Antibody Fv design against small ribosomal subunit protein bS6

The target is small ribosomal subunit protein bS6 from a Halanaerobiaceae bacterium.

Target sequence: MTRLYETAFVLRPDLEEEARDALLERIKGIITDNQGEIVEVDVWGNKKLAYEINKYDTGFYVIMTFKGGTALVKELERNFRILDGVLRSLVINKEG

Starting Fv, numbered sequentially along each of VH and VL: VH: EVQLVESGGGLVQPGGSLRLSCAASGFTVSDDWIHWVRQAPGKGLEWIGEIKAGLDAINVHEKFKDRFTISVDKAKNSAYLQMNSLRAEDTAVYYCTRMDTWGSADGDSDVWGQGTLVTVSS VL: DIQLTQSPSSLSASVGDRVTITCRASESLNGFPYILLQWYQQKPGKAPKLLIYAASYLQSGVPSRFSGSGSGTDFTLTISSLQPEDFATYYCQQAEGGPTFGQGTKLEIK

The predicted pose of the binder on its target:
């Protein structure tokens, strides 16, 4: 069953632009490789964090809206946990 | 199947030390944030600290920093809580957990062990 | 630390009742872009189970009678029609700072 999701994730602010773009493309690839459809990508850029995460006081924020099933969400959240460049993430089911 | 199993609890005298183990199966423990949470009898949950060994990241609550240490042994796929200078108020069930502190949409991503009881009594 | 204070500490209710439990934070939770406030259910002898994340989003597999709401410092968990399996202790948890839990609300059968 396909549903509308939104994810917010925060990337390390100290990544070179090329490395950050590659990481973003990798995250998009997780969605498309798992039967998902990207609806919108909203790059907010560097923002102050509410508190430090691993000595960072800023992070590079991206908001992404996508459609997919629960298997995609499971794989996306797993990758957010293990990817070195991701400081924080959250996935929201927009339809529930 | 993803599991966490705590062990090493028991009876210890005040001033003593104890090392709790958290054996992981079905995932690589160093890839995730592993947390220790305790619950004294009849009381609420208390967060102790967290480790993500792959990032060399360890956070222990100020209340425990001088007595408790968190570590991971990658070869044994296990996390550890070393507790020193134990007091009666440290009597609790101790849980290890893989959890997203931001929350998660996937109901299977959070994993808790069954807990191990530590009793500090003379 | 951000302290979380729950009200009431305990309450008695009957099957079918509507129940509201509150959680007050010692400082405003204004997580960007989402509020990092969770609700957990714990039954005796069991580990906690996540019910609500990001203040108002239901974890998969959680019955729709559970709902969360709130912003700033004031948050609520509502059970719209109590079932026998809902008698448990409920905890709020925040992650805007280092994680902390509320002291718990014990929900007992009347």
């Amino acid at each position: 069953m396909t549903r509308l999701y939104e994810t917010a994730f925060v990337l390390r602010p100290d990544l070179e632009e090329e490395a950050r773009d590659a990481l973003l493309e990798r995250i998009k690839g997780i969605i498309t490789d798992n039967q998902g459809e990207i609806v919108e990508v909203d790059v907010w850029g560097n923002k102050k964090l509410a508190y430090e995460i691993n000595k960072y006081d800023t992070g590079f924020y991206v908001i992404m809206t996508f459609k997919g099933g629960t298997a995609l969400v499971k794989e996306l959240e797993r990758n957010f946990r293990i990817l070195d460049g991701v400081l924080r993430s959250l996935v929201i089911n927009k339809e529930g | 199947e993803v599991q966490l199993v705590e062990s090493g609890g028991g009876l210890v005298q005040p001033g003593g030390s104890l090392r709790l183990s958290c054996a992981a199966s079905g995932f690589t423990v160093s890839d995730d944030w592993i947390h220790w949470v305790r619950q004294a009898p009849g009381k609420g949950l208390e967060w102790i600290g967290e480790i993500k060994a792959g990032l060399d990241a360890i956070n222990v609550h100020e209340k425990f920093k001088d007595r408790f240490t968190i570590s991971v042994d990658k070869a044994k796929n296990s996390a550890y809580l070393q507790m020193n200078s134990l007091r009666a108020e440290d009597t609790a069930v101790y849980y290890c957990t893989r959890m997203d502190t931001w929350g998660s949409a996937d109901g299977d991503s959070d994993v808790w062990g069954q807990g191990t009881l530590v009793t500090v009594s003379s | 630390d951000i302290q979380l204070t729950q009200s009431p500490s305990s309450l008695s209710a009957s099957v079918g009742d509507r129940v509201t439990i509150t959680c007050r934070a010692s400082e405003s939770l204004n997580g960007f872009p989402y509020i990092l406030l969770q609700w957990y259910q714990q039954k005796p002898g069991k580990a906690p189970k996540l019910l609500i994340y990001a203040a108002s989003y239901l974890q998969s597999g959680v019955p729709s009678r559970f709902s969360g709401s709130g912003s700033g410092t004031d948050f609520t968990l509502t059970i719209s029609s109590l079932q026998p399996e809902d008698f448990a202790t409920y905890y709020c948890q925040q992650a805007e700072g280092g994680p902390t839990f509320g002291q718990g609300t014990k929900l007992e059968i009347k």

Every structure here is computed, and every outcome comes from comparing predicted interfaces rather than from measurement.

The first candidate puts phenylalanine in place of VL Gly97, and the thing to know is that it leaves predicted binding about where it was. Glycine in this CDR-L3 position only grazes the target's Tyr51, and the large ring gets no better purchase. The starting design remains the current lead.

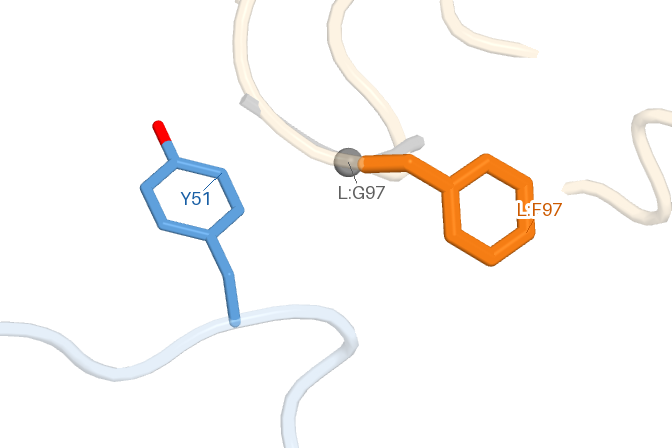
Phenylalanine in place of VL Gly97 near target Tyr51, with the old side chain gray, the new one orange and target residues blue. Here and below, any dashes link polar atoms that lie close in one sampled model; the text follows the consensus of the predictions, so the two can differ.

If I had to sum up the prediction for alanine in place of VH Trp102 in a word, it would be worse. This CDR-H3 tryptophan lies across the target's Val10, Arg88, Ser89 and Leu90, while alanine reaches only Leu90. The backbone of VH Ala105 and VH Asp106 also stops hydrogen bonding to target Glu77. The broad ring probably anchors the loop on the target's strands, and it stays.

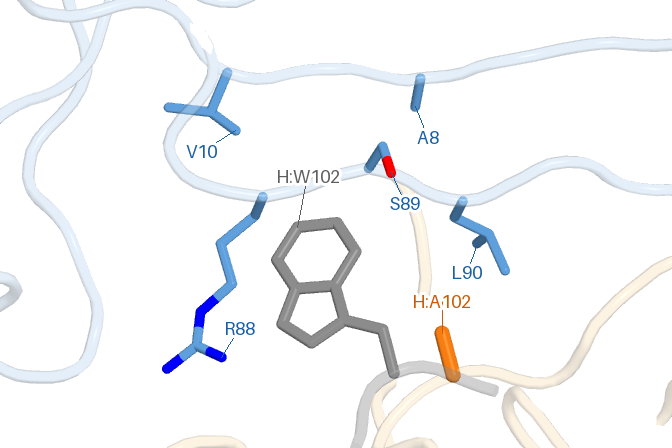
Alanine in place of VH Trp102, with target Ala8, Val10, Arg88, Ser89 and Leu90.

If proline is introduced in place of VL Gly97, binding is expected to stay about the same. Proline brushes the target's Ala50 and Tyr51, and the CDR-H3 backbone bonds to target Glu77 drop out at no evident net cost. The lead keeps glycine at what looks like a permissive position.

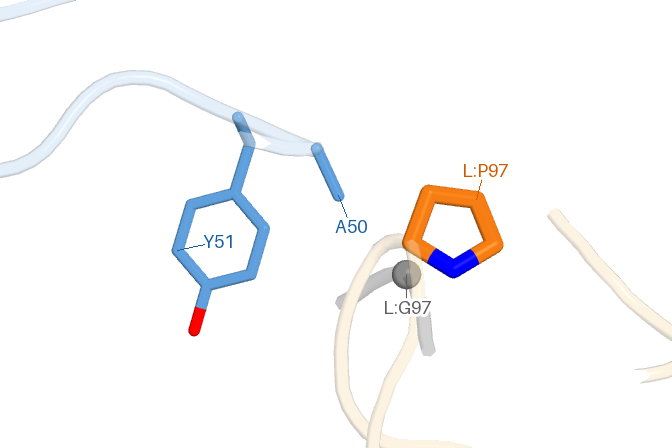
Proline in place of VL Gly97, with target Ala50 and Tyr51.

The thing to know about glutamine in place of VH Asp106 is that it leaves the modelled interaction essentially alone. Aspartate bonds to target Glu77 through its backbone but sets one negative charge beside another. Glutamine gives up both the bond and the repulsion, and rests against target Val73, Lys74 and Glu77. The effects may cancel, and the mutation is not kept.

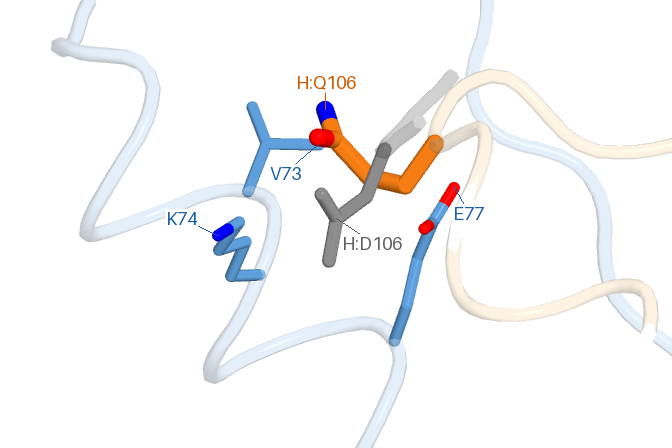
Glutamine in place of VH Asp106, with target Val73, Lys74 and Glu77.

The next candidate has serine in place of VL Tyr53, glycine in place of VL Ala54 and histidine in place of VL Tyr57, and the prediction, in a word, is worse. Framework Tyr53 covers the target's Leu90 and Ile92, and Tyr57 in CDR-L2 also leans on Ile92. Serine and glycine make no lasting contact, and histidine hardly reaches Ile92. Uncovering this hydrophobic patch is a likely cause, though the blame cannot be divided. None is kept.

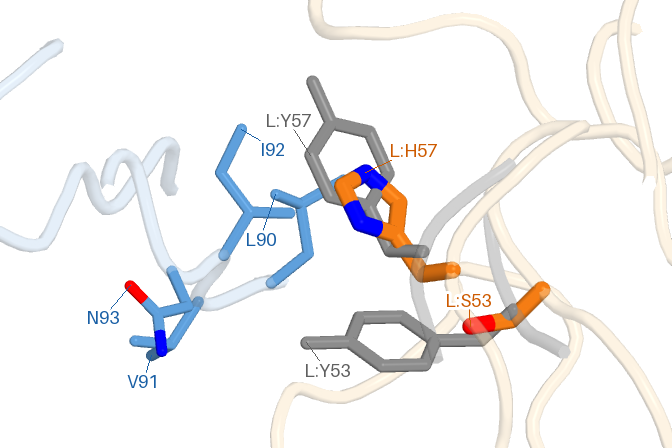
Serine in place of VL Tyr53 and histidine in place of VL Tyr57, with target Leu90, Val91, Ile92 and Asn93.

With tyrosine in place of VH Ser109, binding is predicted to change little. Serine skims the target's Glu77 and Arg81, whereas the ring settles against Arg81. Packing on target Leu90, Val91 and Trp44 loosens elsewhere, perhaps offsetting that gain, and the lead is unchanged.

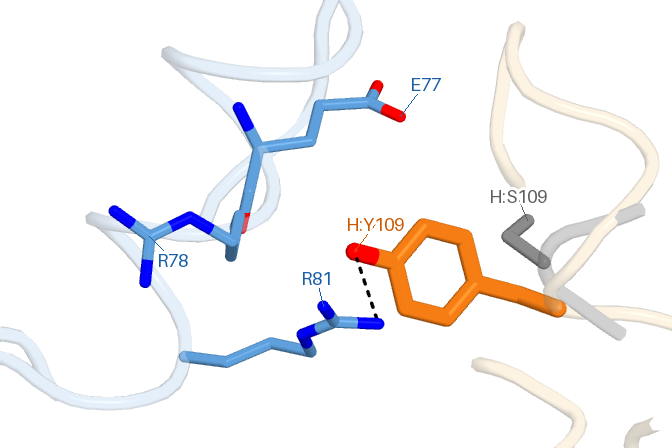
Tyrosine in place of VH Ser109, with target Glu77, Arg78 and Arg81.

The thing to know about tyrosine in place of VH Gly103 is that it weakens the predicted interaction. Glycine sits at the margin of target Leu90, and tyrosine adds only a glancing contact with Val91. Further along CDR-H3, the backbone bonds to target Glu77 and the packing of VH Ala105 on Val91 disappear. The loop may need glycine's flexibility or small size here, and glycine stays.

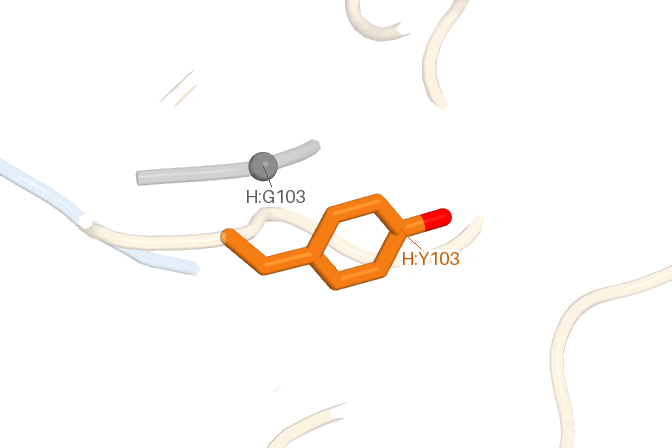
Tyrosine in place of VH Gly103, with no target residue close enough to be drawn.

Summed up briefly, the prediction for serine in place of VH Asp100 is much better. The CDR-H3 aspartate has no stable partner on the target, and serine merely brushes Ser89, so local contacts do not explain the gain. The new hydrogen bonds are in CDR-H2: VH Lys52 to the backbone of target Leu83, and the backbones of VH Leu55 and VH Ile58 to target Lys55 and Asn54 respectively. Removing a charge that is costly to bury may let the antibody seat more closely. This candidate becomes the current lead.

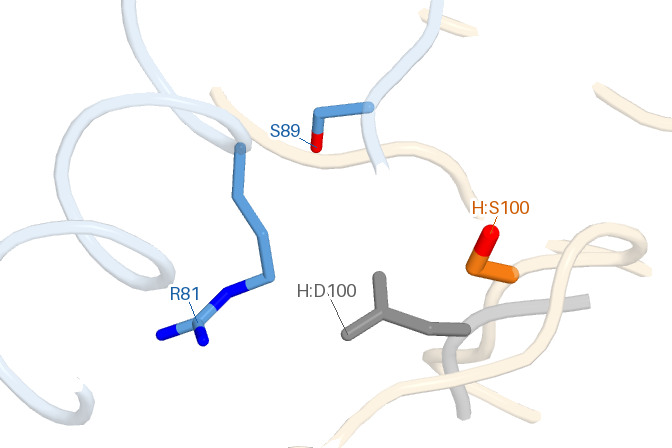
Serine in place of VH Asp100, with target Arg81 and Ser89.

If alanine is introduced in place of VH Leu55, binding is expected to improve. The CDR-H2 leucine presses on the target's Arg12 and Asp84, charged partners for a hydrophobic side chain. Alanine gives up that contact, and its backbone bonds to target Tyr56 instead of Lys55. VH Trp33 now meets target Leu87, and VH Lys52 bonds to the backbone of target Val86. Less bulk seems to let the neighbours close in, and alanine joins the lead.

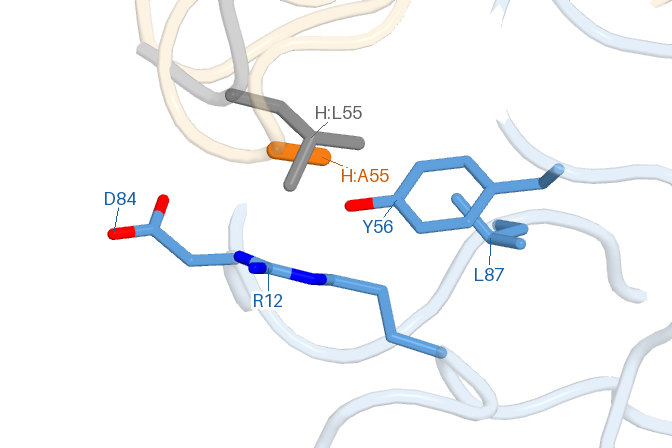
Alanine in place of VH Leu55, with target Arg12, Tyr56, Asp84 and Leu87.

Another candidate combines glutamate in place of VH Asp32, lysine in place of VL Tyr57 and serine in place of VL Pro99, and it greatly weakens the predicted interaction. Glutamate preserves the CDR-H1 salt bridge to target Arg81, and lysine still lies on target Ile92. Serine, however, loses proline's contact with target Tyr51, and the VH Ala55 bond to target Tyr56 goes too. The proline is a plausible suspect, but this candidate does not isolate it. The set is discarded.

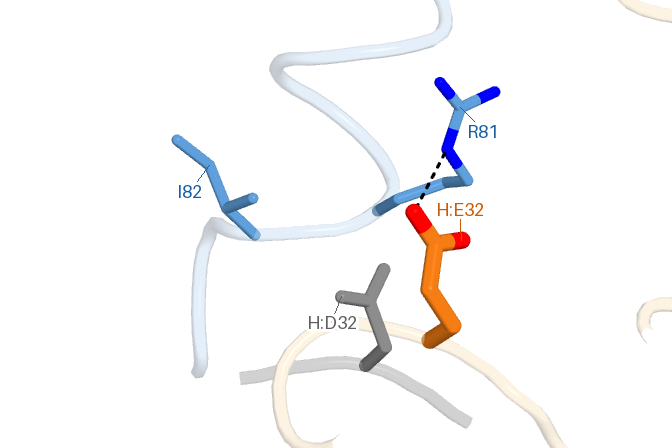
Glutamate in place of VH Asp32, with target Arg81 and Ile82.

For glutamate in place of VH Asp108, the short version of the prediction is far worse. Aspartate forms a salt bridge from CDR-H3 to target Lys74. Glutamate, one methylene longer, pairs with target Arg81 instead and bonds through its backbone to Glu77. VH Trp33 comes off target Leu87, and VH Ala55 loses target Tyr56. Reach apparently matters as well as charge, since the change of partner may pull the heavy chain out of position. Aspartate stays.

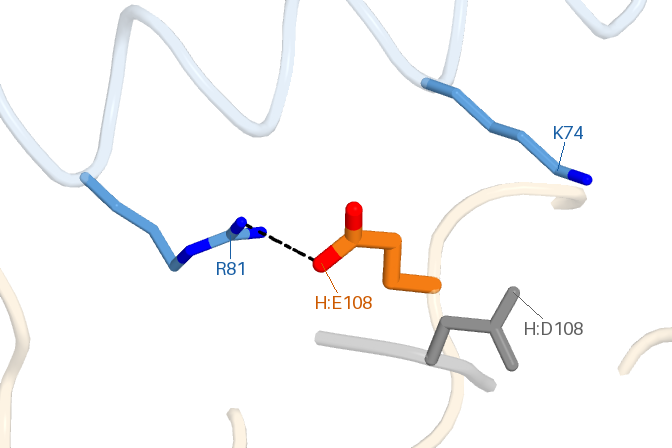
Glutamate in place of VH Asp108, with target Lys74 and Arg81.

If the lead takes glutamate in place of VH Ala55, lysine in place of VH Ile58 and asparagine in place of VH Ser109, binding is expected to weaken. Glutamate trades the bond to target Tyr56 for a salt bridge to Arg12 and contact with Gly85, but sits beside the like-charged Asp84. Lysine keeps the backbone bonds to target Asn54, and asparagine adds hydrogen bonds to target Glu77 and Arg81. Meanwhile VH Trp33 loses target Leu87, and VH Lys52 loses target Leu83. Renewed bulk at VH position 55 could be responsible, although the mutations are not separated. None is carried forward.

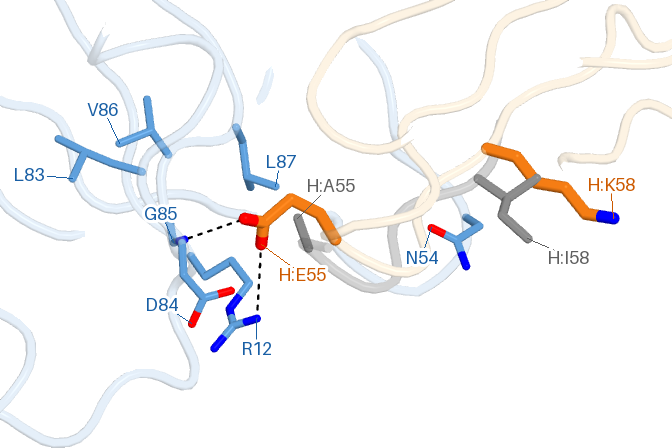
Glutamate in place of VH Ala55 and lysine in place of VH Ile58, with target Arg12, Asn54 and Leu83 through Leu87.

The thing to know about valine in place of VH Thr101, tyrosine in place of VL Phe32 and aspartate in place of VL Glu96 is that together they strengthen the predicted interaction. In CDR-L1, tyrosine keeps the ring against target Trp44, Lys47 and Tyr61 and adds a hydrogen bond to the backbone of Lys48. Valine gives up threonine's bond to target Tyr51, and aspartate, like glutamate, only skirts target Ala50. The backbone of VH Asp56 gains a bond to target Asn54. The tyrosine hydroxyl is an appealing explanation, but credit belongs to the set, which enters the lead.

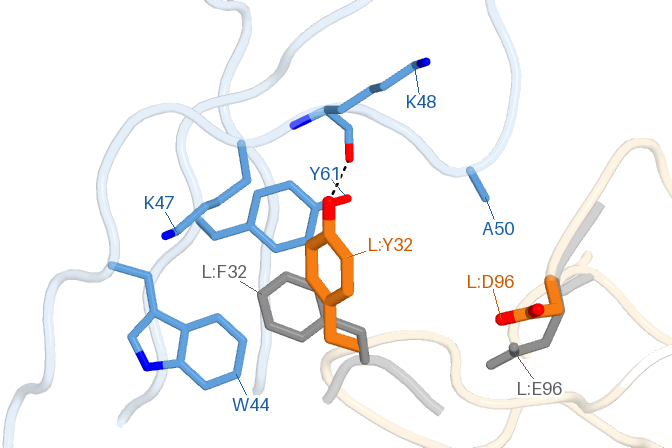
Tyrosine in place of VL Phe32 and aspartate in place of VL Glu96, with target Trp44, Lys47, Lys48, Ala50 and Tyr61.

In a word, the prediction for methionine in place of VL Pro33 is neutral. Both residues fill the patch formed by target Ala8, Trp44, Tyr61 and Ile63, which suggests that it needs nonpolar contact more than a particular shape. The lead retains proline.

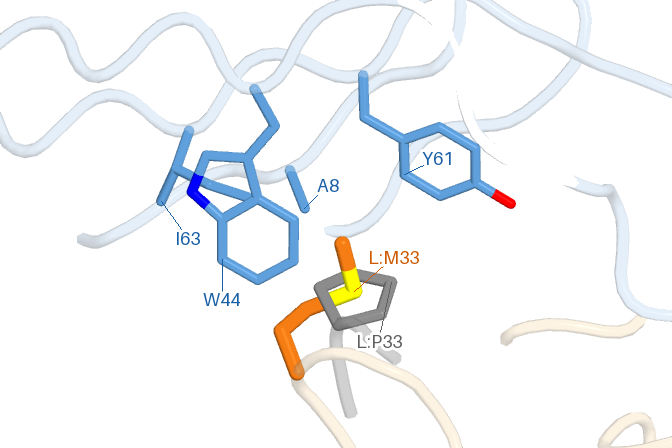
Methionine in place of VL Pro33, with target Ala8, Trp44, Tyr61 and Ile63.

If phenylalanine is introduced in place of VL Tyr53, modelled binding stays about the same. The ring remains on target Leu90, while the hydrogen bond to the backbone of target Val91 goes with the hydroxyl. The ring therefore looks like the useful part. Tyrosine stays in the lead.

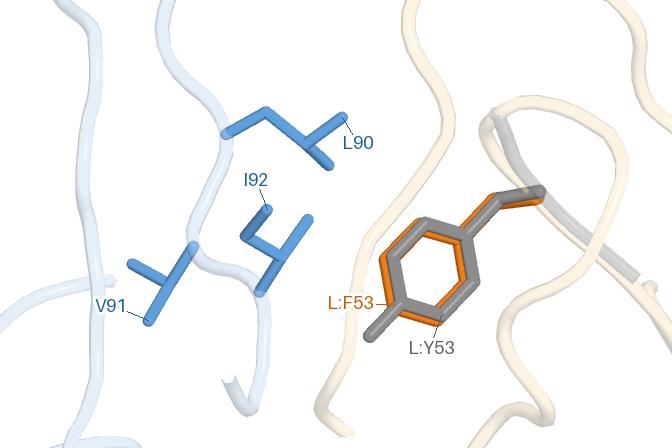
Phenylalanine in place of VL Tyr53, with target Leu90, Val91 and Ile92.

The thing to know about isoleucine in place of VL Pro99 is that it sharply weakens the predicted interaction. Isoleucine still rests on target Tyr51, so that contact does not explain the drop. Elsewhere, VH Asp56 stops packing on target Lys55, and VL Tyr53 loses its bond to target Val91. Proline may hold CDR-L3 in a shape that supports both chains, which would also fit the earlier candidate carrying serine here. Proline is retained.

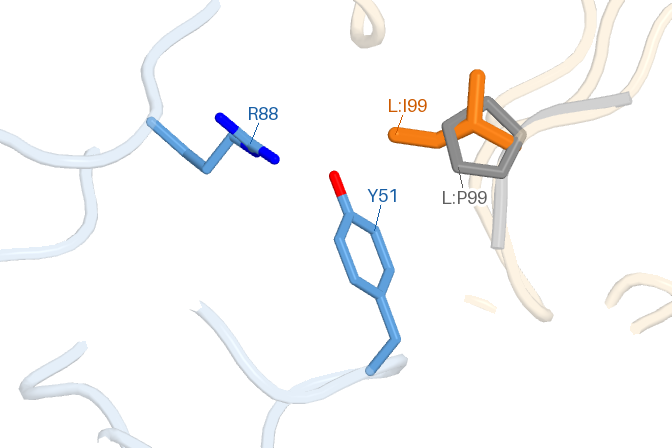
Isoleucine in place of VL Pro99, with target Tyr51 and Arg88.

Summing up glycine in place of VH Asp32, threonine in place of VH Ala55 and glycine in place of VH Arg98, the prediction is much worse. Both glycines withdraw from target Arg81, removing the aspartate's salt bridge and the arginine's packing, along with its like-charge repulsion. Threonine leans on target Asp84 and lacks the bond to Tyr56, while VH Trp33 and VH Asp56 lose hydrogen bonds to target Leu87 and Asn54 respectively. Any of the mutations could contribute, and all are dropped.

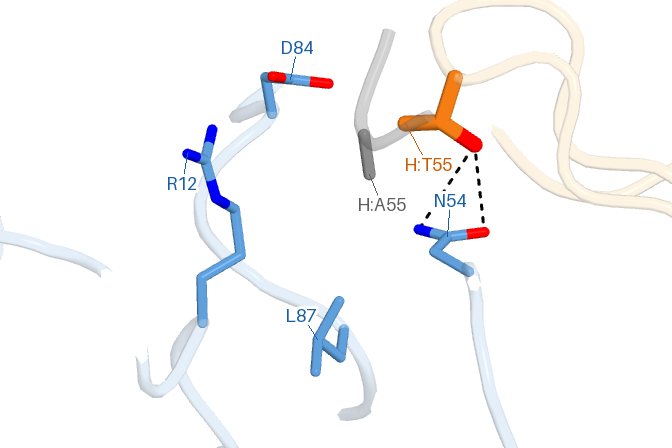
Threonine in place of VH Ala55, with target Arg12, Asn54, Asp84 and Leu87.

The best design overall carries VH Ala55, Ser100 and Val101 with VL Tyr32 and Asp96. It is predicted to bind far better than the start, with a confidently modelled interface.

Final Fv: VH: EVQLVESGGGLVQPGGSLRLSCAASGFTVSDDWIHWVRQAPGKGLEWIGEIKAGADAINVHEKFKDRFTISVDKAKNSAYLQMNSLRAEDTAVYYCTRMSVWGSADGDSDVWGQGTLVTVSS VL: DIQLTQSPSSLSASVGDRVTITCRASESLNGYPYILLQWYQQKPGKAPKLLIYAASYLQSGVPSRFSGSGSGTDFTLTISSLQPEDFATYYCQQADGGPTFGQGTKLEIK

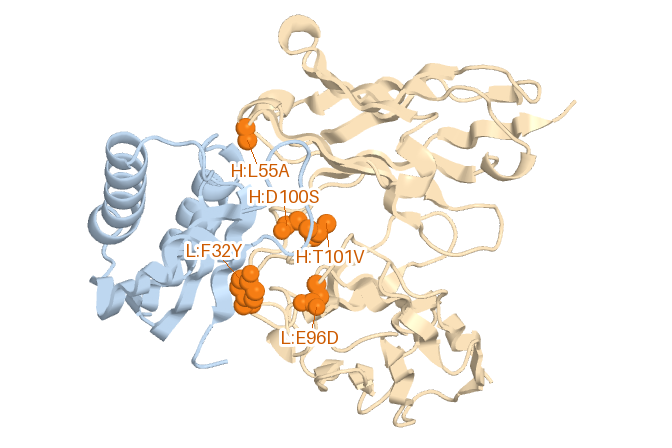
The final complex, with the target pale blue, the binder pale orange and side chains that differ from the start as orange spheres.

The predictions favor aromatic and nonpolar cover for the target's strands. That means a large ring at VH 102 over target Val10, Arg88 and Ser89, VH Trp33 against target Ile53 and Leu87, and rings at VL 34, 53 and 57 over target Leu90 and Ile92. Around target Trp44 and Tyr61, they favor a ring at VL 32, tyrosine in the best design, and a nonpolar residue such as proline or methionine at VL 33.

Among the polar contacts, they favor aspartate at VH 108 for target Lys74, and keeping the salt bridges from VH Asp32 to target Arg81 and from VH Glu50 to target Arg88. The best models also seat CDR-H2 closely, with VH Lys52 bonded to the target's backbone and the loop's own backbone bonded to target Asn54 and Tyr56. That fit goes with serine at VH 100 and alanine at VH 55.

The predictions argue against an unpaired acid at VH 100, bulk at VH 55 or 103, a longer acid at VH 108, a small residue at VH 102 and replacing VL Pro99. The single mutations tried at VL 97, VH 106 and VH 109 make little predicted difference.